Researcher: The target is a DUF4326 domain-containing protein: MTPTRIQRRRTKGWRMPDGAIYVGRPTKWGNPFRPVFGDGEWWAQDENDVRYPLLFNNRDEALRKCVSLYWCELVQWTENRFRLPELSGHDLACWCPLDQPCHADVLLELANHEGTADDPQH

The starting antibody Fv, with its heavy chain (HC) and light chain (LC) each numbered sequentially, is: VH: QVQLQESGAGLVKPSETLSLTCGVAGGSMSGYVWSWIRQPPGKGLEWIGEIVSSGSTKYNPSLKSRVTISVDTSKSQFSLKLSSVTAADTAVYYCARRDRILYGRIRKDYWGQGTLVTVSS VL: DIQMTQSPSILSASVGDRVTITCRASQSIYSLYAWYQQKPGKAPTLVIYDSSNLASGVPSRFSGTESGTEFTLTISSLQPDDFATYYCQQSSAYTITFGQGTKLEIK

This is the structural model for those sequences.
């Protein structure tokens, strides 16, 4: 069975499925970039409140950029790259609605992709 | 300020291993991505792969079975080995430093001047 | 695998012209996009990163856009220094792919 993204919920009675891993903040897997609305525009903003220097027409576009930054730059080149096998085969939970882009989609792809273990250990 | 210089044999025999080194002057290797790119004469650019100072790599899938990139931070160098070469591997080989795109910084890439490697008997 | 299809292959223009070079990705996936300039006998230099950001030292007559799988590089008023070959580039978690290039030559 292919691992999937699941939405963690605050609703009464909701529980994390056995074997699922929460990958949101404040875990090491959280995406430090988030969409923000400021000065009449949408931005991608990092955890230090520094805005990425692009303007976006709407929240969805800013969110997609946040996920692209996570995919292309952040997770690939941090210590987390060496821990991706911890996620392999597990459903990944985040607060993000399933119809929105989410860094958990990136983690699913990276953790279950052939070749994620071809770092310096080979 | 940062300077990159490719070095290695300019002529390699078929079936042997192409080996190049990029020397890095004027900066630290930490915090950057170190890349090899090649360009066959008269043709376009082809990314070979890249490495960071921790040793973590990414390779072009079409070359992955033949390519090894390594880094030696104590010498400020990174290297390329491409095994089992053929005439199709004849190209100008570039090393480059690419900034990570984080925290709104203005990006600048640095490239070596390139070195022609010819694969011929 | 993502293919980057760049058009036109050759573009003839005069100093002062406004020109646009287009690149299209074969798929829409999470990626970052860039534009490089290369003069004969020289290494490529970065012009635009992440579709629309000017690289260090690049004049403001250069600009870039992104819409879906289509990416453009525009030079608003060509200068003699701008005649070169231009490459688009896609970066993903797995690979980096260049377009085949556009030679921008004097008319």
């Amino acid at each position: 069975m292919t691992p999937t993204r699941i939405q963690r919920r605050r609703t009464k009675g909701w529980r994390m499925p056995d074997g699922a891993i929460y990958v949101g903040r404040p875990t090491k897997w959280g995406n430090p970039f988030r969409p923000v609305f400021g000065d009449g525009e949408w931005w991608a903003q990092d955890e230090n409140d520094v805005r990425y220097p692009l303007l976006f027409n709407n929240r969805d576009e800013a969110l997609r950029k946040c996920v692209s930054l996570y995919w292309c730059e952040l997770v690939q080149w941090t210590e987390n790259r060496f821990r991706l096998p911890e996620l392999s085969g597990h459903d990944l939970a985040c607060w993000c609605p399933l119809d929105q882009p989410c860094h958990a989609d990136v983690l699913l792809e990276l953790a279950n992709h052939e070749g994620t273990a071809d770092d310096p250990q080979h | 300020q940062v300077q990159l210089q490719e070095s290695g044999a300019g002529l390699v025999k078929p079936s042997e291993t192409l080996s190049l080194t990029c020397g890095v002057a004027g900066g630290s290797m930490s915090g950057y991505v170190w890349s090899w790119i090649r360009q066959p004469p008269g043709k376009g650019l082809e990314w070979i792969g890249e490495i960071v100072s921790s040793g973590s790599t990414k390779y072009n899938p079409s070359l992955k079975s033949r390519v090894t990139i390594s880094v030696d931070t104590s010498k400020s160098q990174f290297s390329l080995k491409l095994s089992s070469v053929t005439a199709a591997d004849t190209a100008v080989y570039y090393c480059a430093r690419r900034d990570r795109i984080l925290y709104g910084r203005i990006r600048k890439d640095y490239w070596g001047q390139g070195t022609l490697v010819t694969v011929s008997s | 695998d993502i293919q980057m299809t760049q058009s036109p292959s050759i573009l003839s223009a005069s100093v002062g012209d406004r020109v646009t070079i287009t690149c299209r990705a074969s798929q829409s996936i999470y990626s970052l996009y860039a534009w490089y300039q290369q003069k004969p006998g020289k290494a490529p230099t970065l012009v635009i990163y992440d579709s629309s950001n000017l690289a260090s030292g690049v004049p403001s007559r250069f600009s870039g856009t992104e819409s879906g799988t289509e990416f453009t590089l525009t030079i608003s008023s060509l200068q003699p220094d701008d005649f070169a070959t231009y490459y688009c580039q896609q970066s993903s978690a797995y690979t980096i792919t260049f377009g085949q290039g556009t030679k921008l030559e004097i008319k």

Modeller: Every structure and outcome here is computed, with each verdict resting on a score for a predicted interface rather than on a measurement.

Researcher: What happens with HC T57S, LC Y30I and LC S92D together?

Modeller: That candidate is predicted to diminish binding sharply. Originally, HC T57 makes a backbone hydrogen bond to target R81, LC Y30 lies against target R64, V67, S68 and P101, and LC S92 grazes target W71 and C72. The candidate cannot be placed reliably. Losing the aromatic ring may hurt, but the three effects are inseparable.

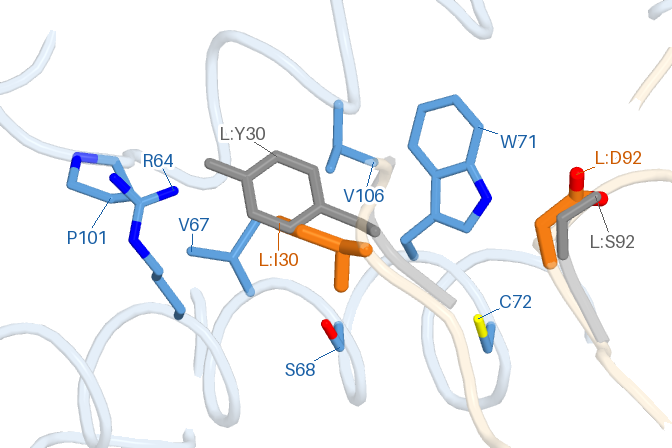
LC Y30I and S92D are overlaid on the earlier pose near target R64, S68, W71 and P101, with old side chains gray, new ones orange and target residues blue. Only one of the repeated predictions is pictured each time, with dashes for its possible hydrogen bonds; the description keeps to bonds found in a majority of the models.

Researcher: And LC S91L?

Modeller: It is far inferior to the start by the score. The serine only brushes target C72, and with leucine no dependable pose emerges. Perhaps the larger side chain is hard to accommodate.

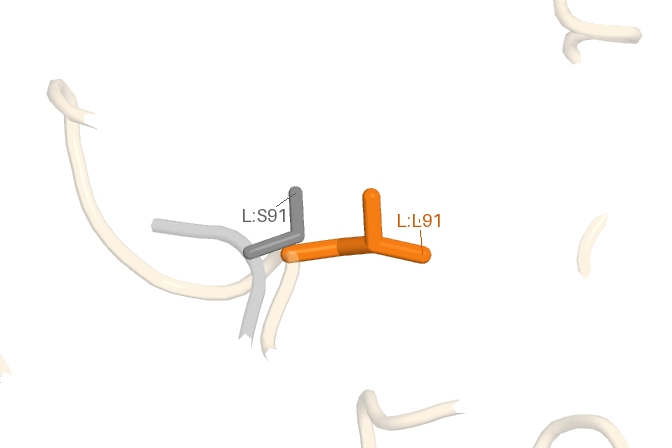
LC S91L is overlaid on the earlier pose, with no target residue close enough to draw.

Researcher: What about LC Y30F?

Modeller: This mutation is predicted to diminish binding. Phenylalanine retains the ring that meets target R64, V67, S68 and P101, yet the placement becomes uncertain. The hydroxyl seems to matter, though the contacts don't show why.

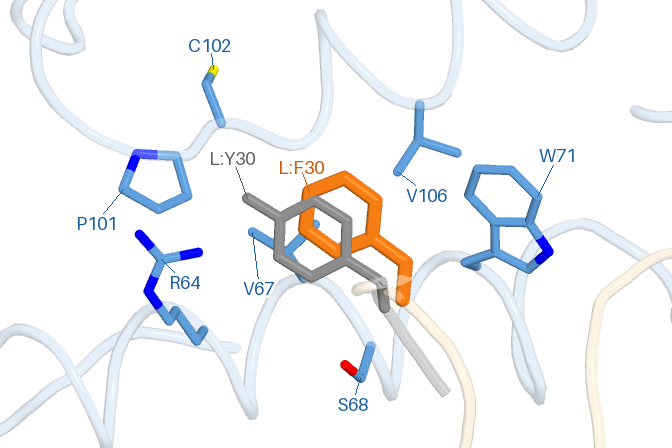
LC Y30F is shown with target R64, V67, S68, W71 and P101.

Researcher: How does HC E50A fare?

Modeller: By the score, it is inferior. The glutamate, in CDR-H2, rests against target W77, and alanine may be too short to reach it. The new contacts are too uncertain to confirm that.

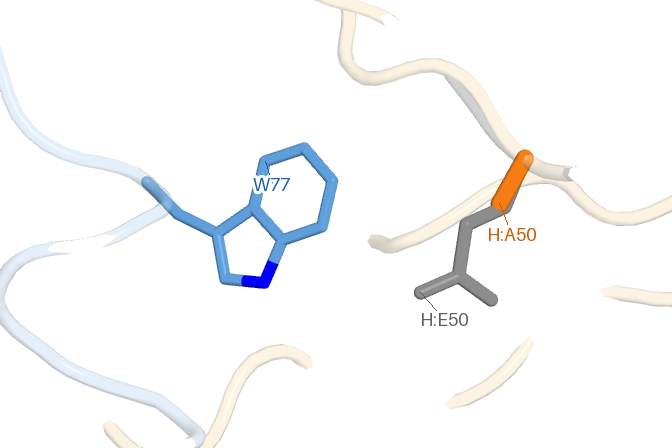
HC E50A is overlaid on the earlier pose beside target W77.

Researcher: What of HC S56R with LC S92T and T95S?

Modeller: Together they are predicted to diminish binding, so the start remains the best design so far. HC S56 skims target W77, R81, F82 and P120, LC S92 skims target W71 and C72, and LC T95 has no consistent partner. Without a trustworthy new pose, the cause stays open.

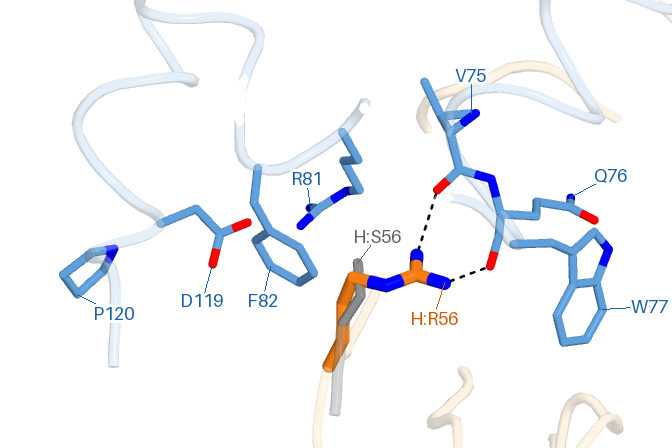
HC S56R is shown with target W77, R81, F82 and P120.

Researcher: And HC V52I and S56Y with LC A93P?

Modeller: This candidate is predicted to boost binding and becomes the best design so far. HC I52 keeps the valine's contact with target W77, while HC Y56 settles against target W77, T78 and F82. LC P93 stays on target W71 and trades Q76 for L110. Added nonpolar surface plausibly suits these hydrophobic patches, but no single mutation can take the credit.

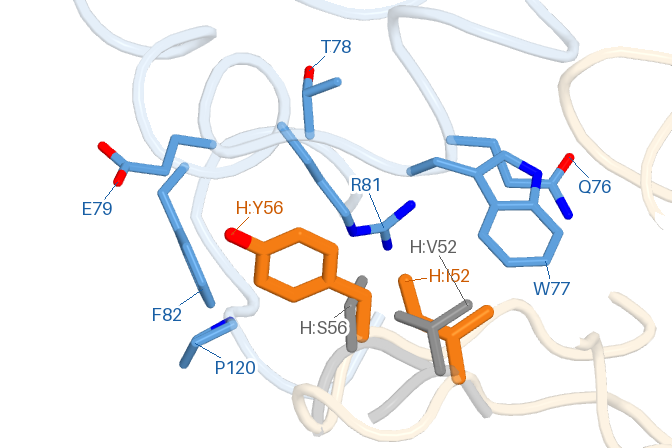
HC S56Y and V52I are shown with target W77, T78, E79 and F82.

Researcher: From there, what does HC Y103R do?

Modeller: It is superior by the score and carries forward. The CDR-H3 tyrosine lies against target F33, D46, V50, R51 and Y52, whereas the arginine finds no lasting partner, so its own contacts don't explain the gain. The benefit may be indirect: HC I101 gains target L69 and E73, and LC P93 gains target C72.

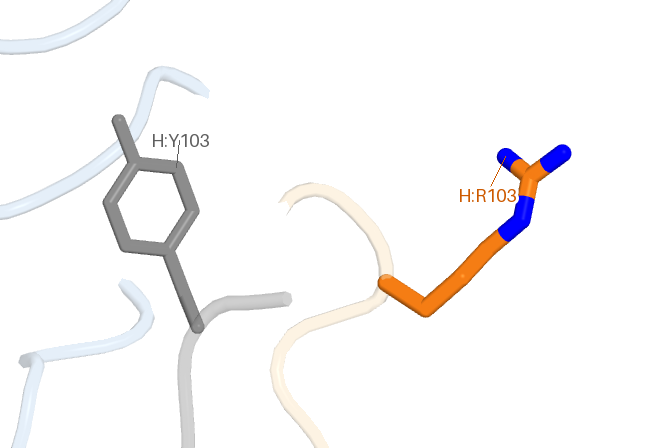
HC Y103R is shown with the old binder overlaid on the new pose and no target residue close enough to draw.

Researcher: How about HC S54N?

Modeller: Predicted binding is essentially unchanged, so serine stays. Neither side chain engages the target consistently, which may explain the tolerance, although HC V33 loses target W77 and LC P93 loses target C72.

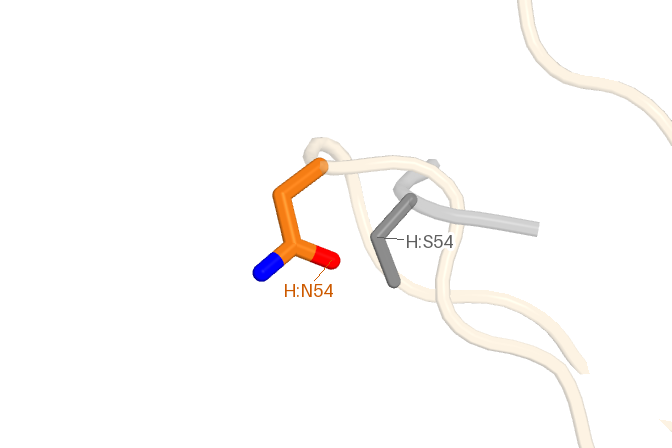
HC S54N is shown with no target residue near enough to draw.

Researcher: And HC R100S?

Modeller: That is predicted to diminish binding greatly. The CDR-H3 arginine lies along target W77 and hydrogen-bonds to its backbone. Serine probably lacks the reach for either role, and the candidate has no reliable placement.

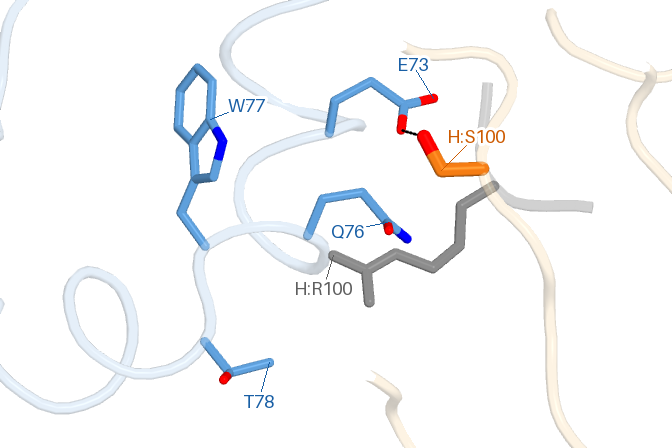
HC R100S is shown with target E73, Q76, W77 and T78.

Researcher: What does LC L32Y give?

Modeller: A candidate inferior by the score. Leucine contacts target S68 and C72, while tyrosine keeps only C72. LC D50 gains a salt bridge to target K65, but HC Y56 and T57 lose hydrogen bonds to target E79 and R81. The bulkier ring may shift the whole Fv.

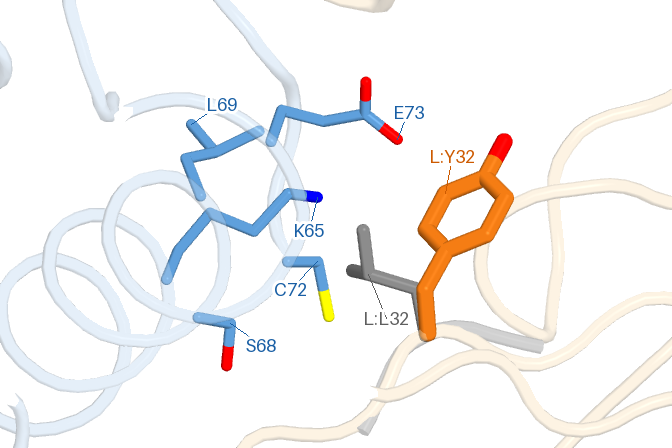
LC L32Y is shown with target K65, S68, L69 and C72.

Researcher: What about LC S31R, D50R and Y94F together?

Modeller: They are predicted to diminish binding substantially. Beforehand, LC S31 lightly touches target S68, W71 and C72, and LC D50 brushes target Y52, L54 and K65. LC Y94 hydrogen-bonds to target E109 and leans on L110 and H113. Phenylalanine cannot make that bond, and LC R50 might repel target K65, but the pose is uncertain and neither effect is isolated.

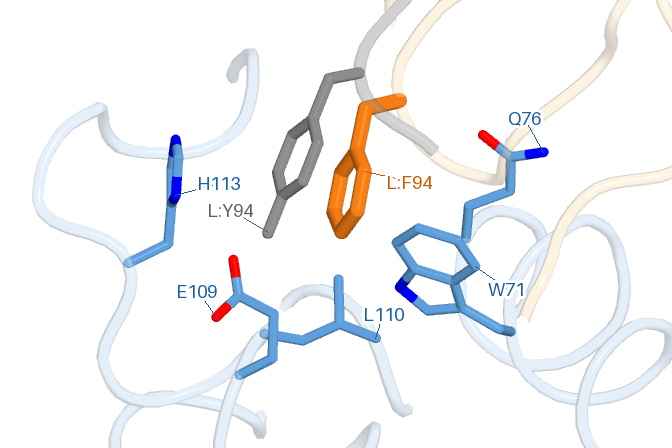
LC Y94F is overlaid on the earlier pose near target W71, E109, L110 and H113.

Researcher: And LC L32D?

Modeller: By the score it is far inferior. Leucine's fit against target S68 and C72 gives way to an unresolved placement. Burying a charge there is probably costly. Taken with the tyrosine result, this suggests a preference for a medium-sized nonpolar side chain.

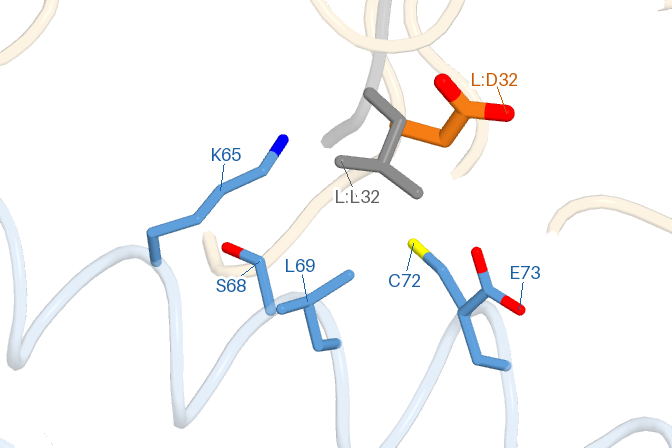
LC L32D is shown with target S68, L69, C72 and E73.

Researcher: How does LC I29S fare?

Modeller: It is predicted to boost binding greatly, giving a new best design so far. Isoleucine only grazes target W71, whereas the serine residue makes a backbone hydrogen bond to target R64. HC T57 also gains a hydrogen bond to target Q121, though HC K64 loses its salt bridge to target D118. A smaller residue may let CDR-L1 settle closer to the target helix.

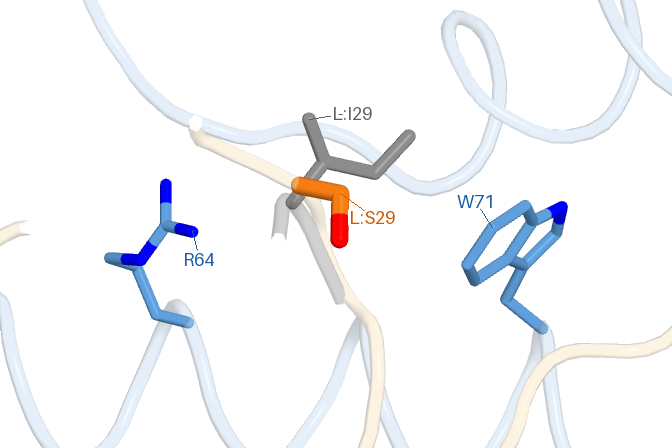
LC I29S is shown with target R64 and W71.

Researcher: What does LC S91L do on this background?

Modeller: It is inferior by the score. Leucine now sits against target C72, which serine scarcely reaches, but HC E50 loses target W77 and HC Y56 loses target T78 and F82. Both candidates with this mutation fit the idea that bulk here disturbs the wider interface.

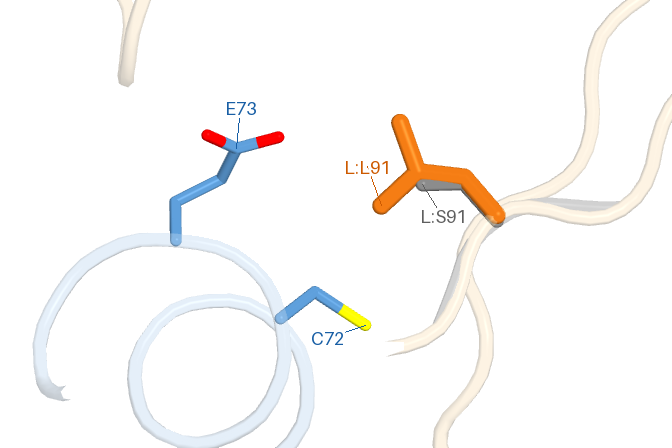
LC S91L is shown with target C72 and E73.

Researcher: And HC R100G with LC S29R and S52M?

Modeller: The combination is predicted to diminish binding. HC G100 gives up the arginine's hold on target W77 and merely brushes E73. LC R29 exchanges the backbone bond to target R64 for contact with W71 and a salt bridge to E109. LC M52 meets target F56, where serine skimmed target L54. HC T57 also loses its bonds to target R81 and Q121. The gains apparently fail to repay the losses, though each mutation's share is unknown.

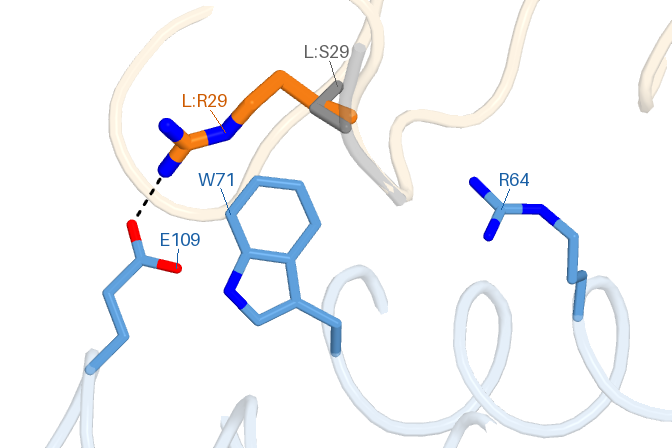
LC S29R is shown with target R64, W71 and E109.

Researcher: Which design is best overall?

Modeller: The one carrying HC V52I, S56Y and Y103R with LC I29S and A93P. It is far superior to the start by the score, with a confidently predicted interface: VH: QVQLQESGAGLVKPSETLSLTCGVAGGSMSGYVWSWIRQPPGKGLEWIGEIISSGYTKYNPSLKSRVTISVDTSKSQFSLKLSSVTAADTAVYYCARRDRILRGRIRKDYWGQGTLVTVSS VL: DIQMTQSPSILSASVGDRVTITCRASQSSYSLYAWYQQKPGKAPTLVIYDSSNLASGVPSRFSGTESGTEFTLTISSLQPDDFATYYCQQSSPYTITFGQGTKLEIK

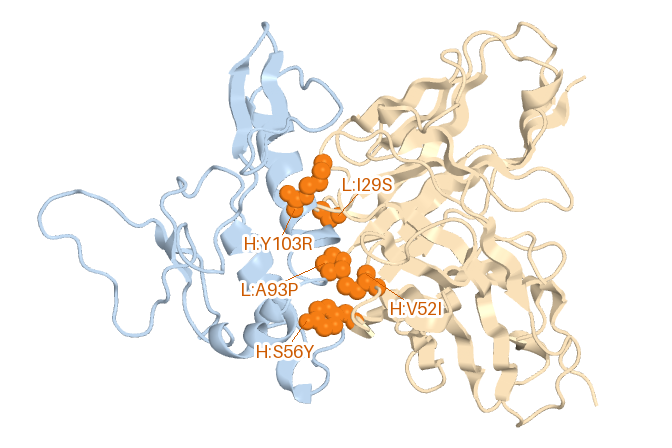
The whole final complex shows the target in pale blue and the binder in pale orange, with side chains that differ from the start as orange spheres.

Researcher: What does this target want from a binder?

Modeller: The predictions favor surrounding target W77 and W71. HC V33, E50, I52, Y56 and R100 gather around W77. Keep the long side chains of HC E50 and R100, the latter bonding to the target backbone. HC Y56 offers both a ring and a hydrogen bond to target E79, although its benefit appears only in combination.

Around target W71, the predictions favor tyrosines at LC 30 and 94 beside nonpolar LC P93, with small serines at LC 29 and 91 and leucine at LC 32. In the final model, HC I101 and L102 also cover target Y52, while positively charged HC R98 and R103 pair with target E73 and D46.

They disfavor shortening HC E50 or R100, removing the LC Y30 hydroxyl, enlarging LC S91 to leucine, and putting an acid or a large ring at LC 32. A new local contact is best judged by whether both chains keep their hold elsewhere.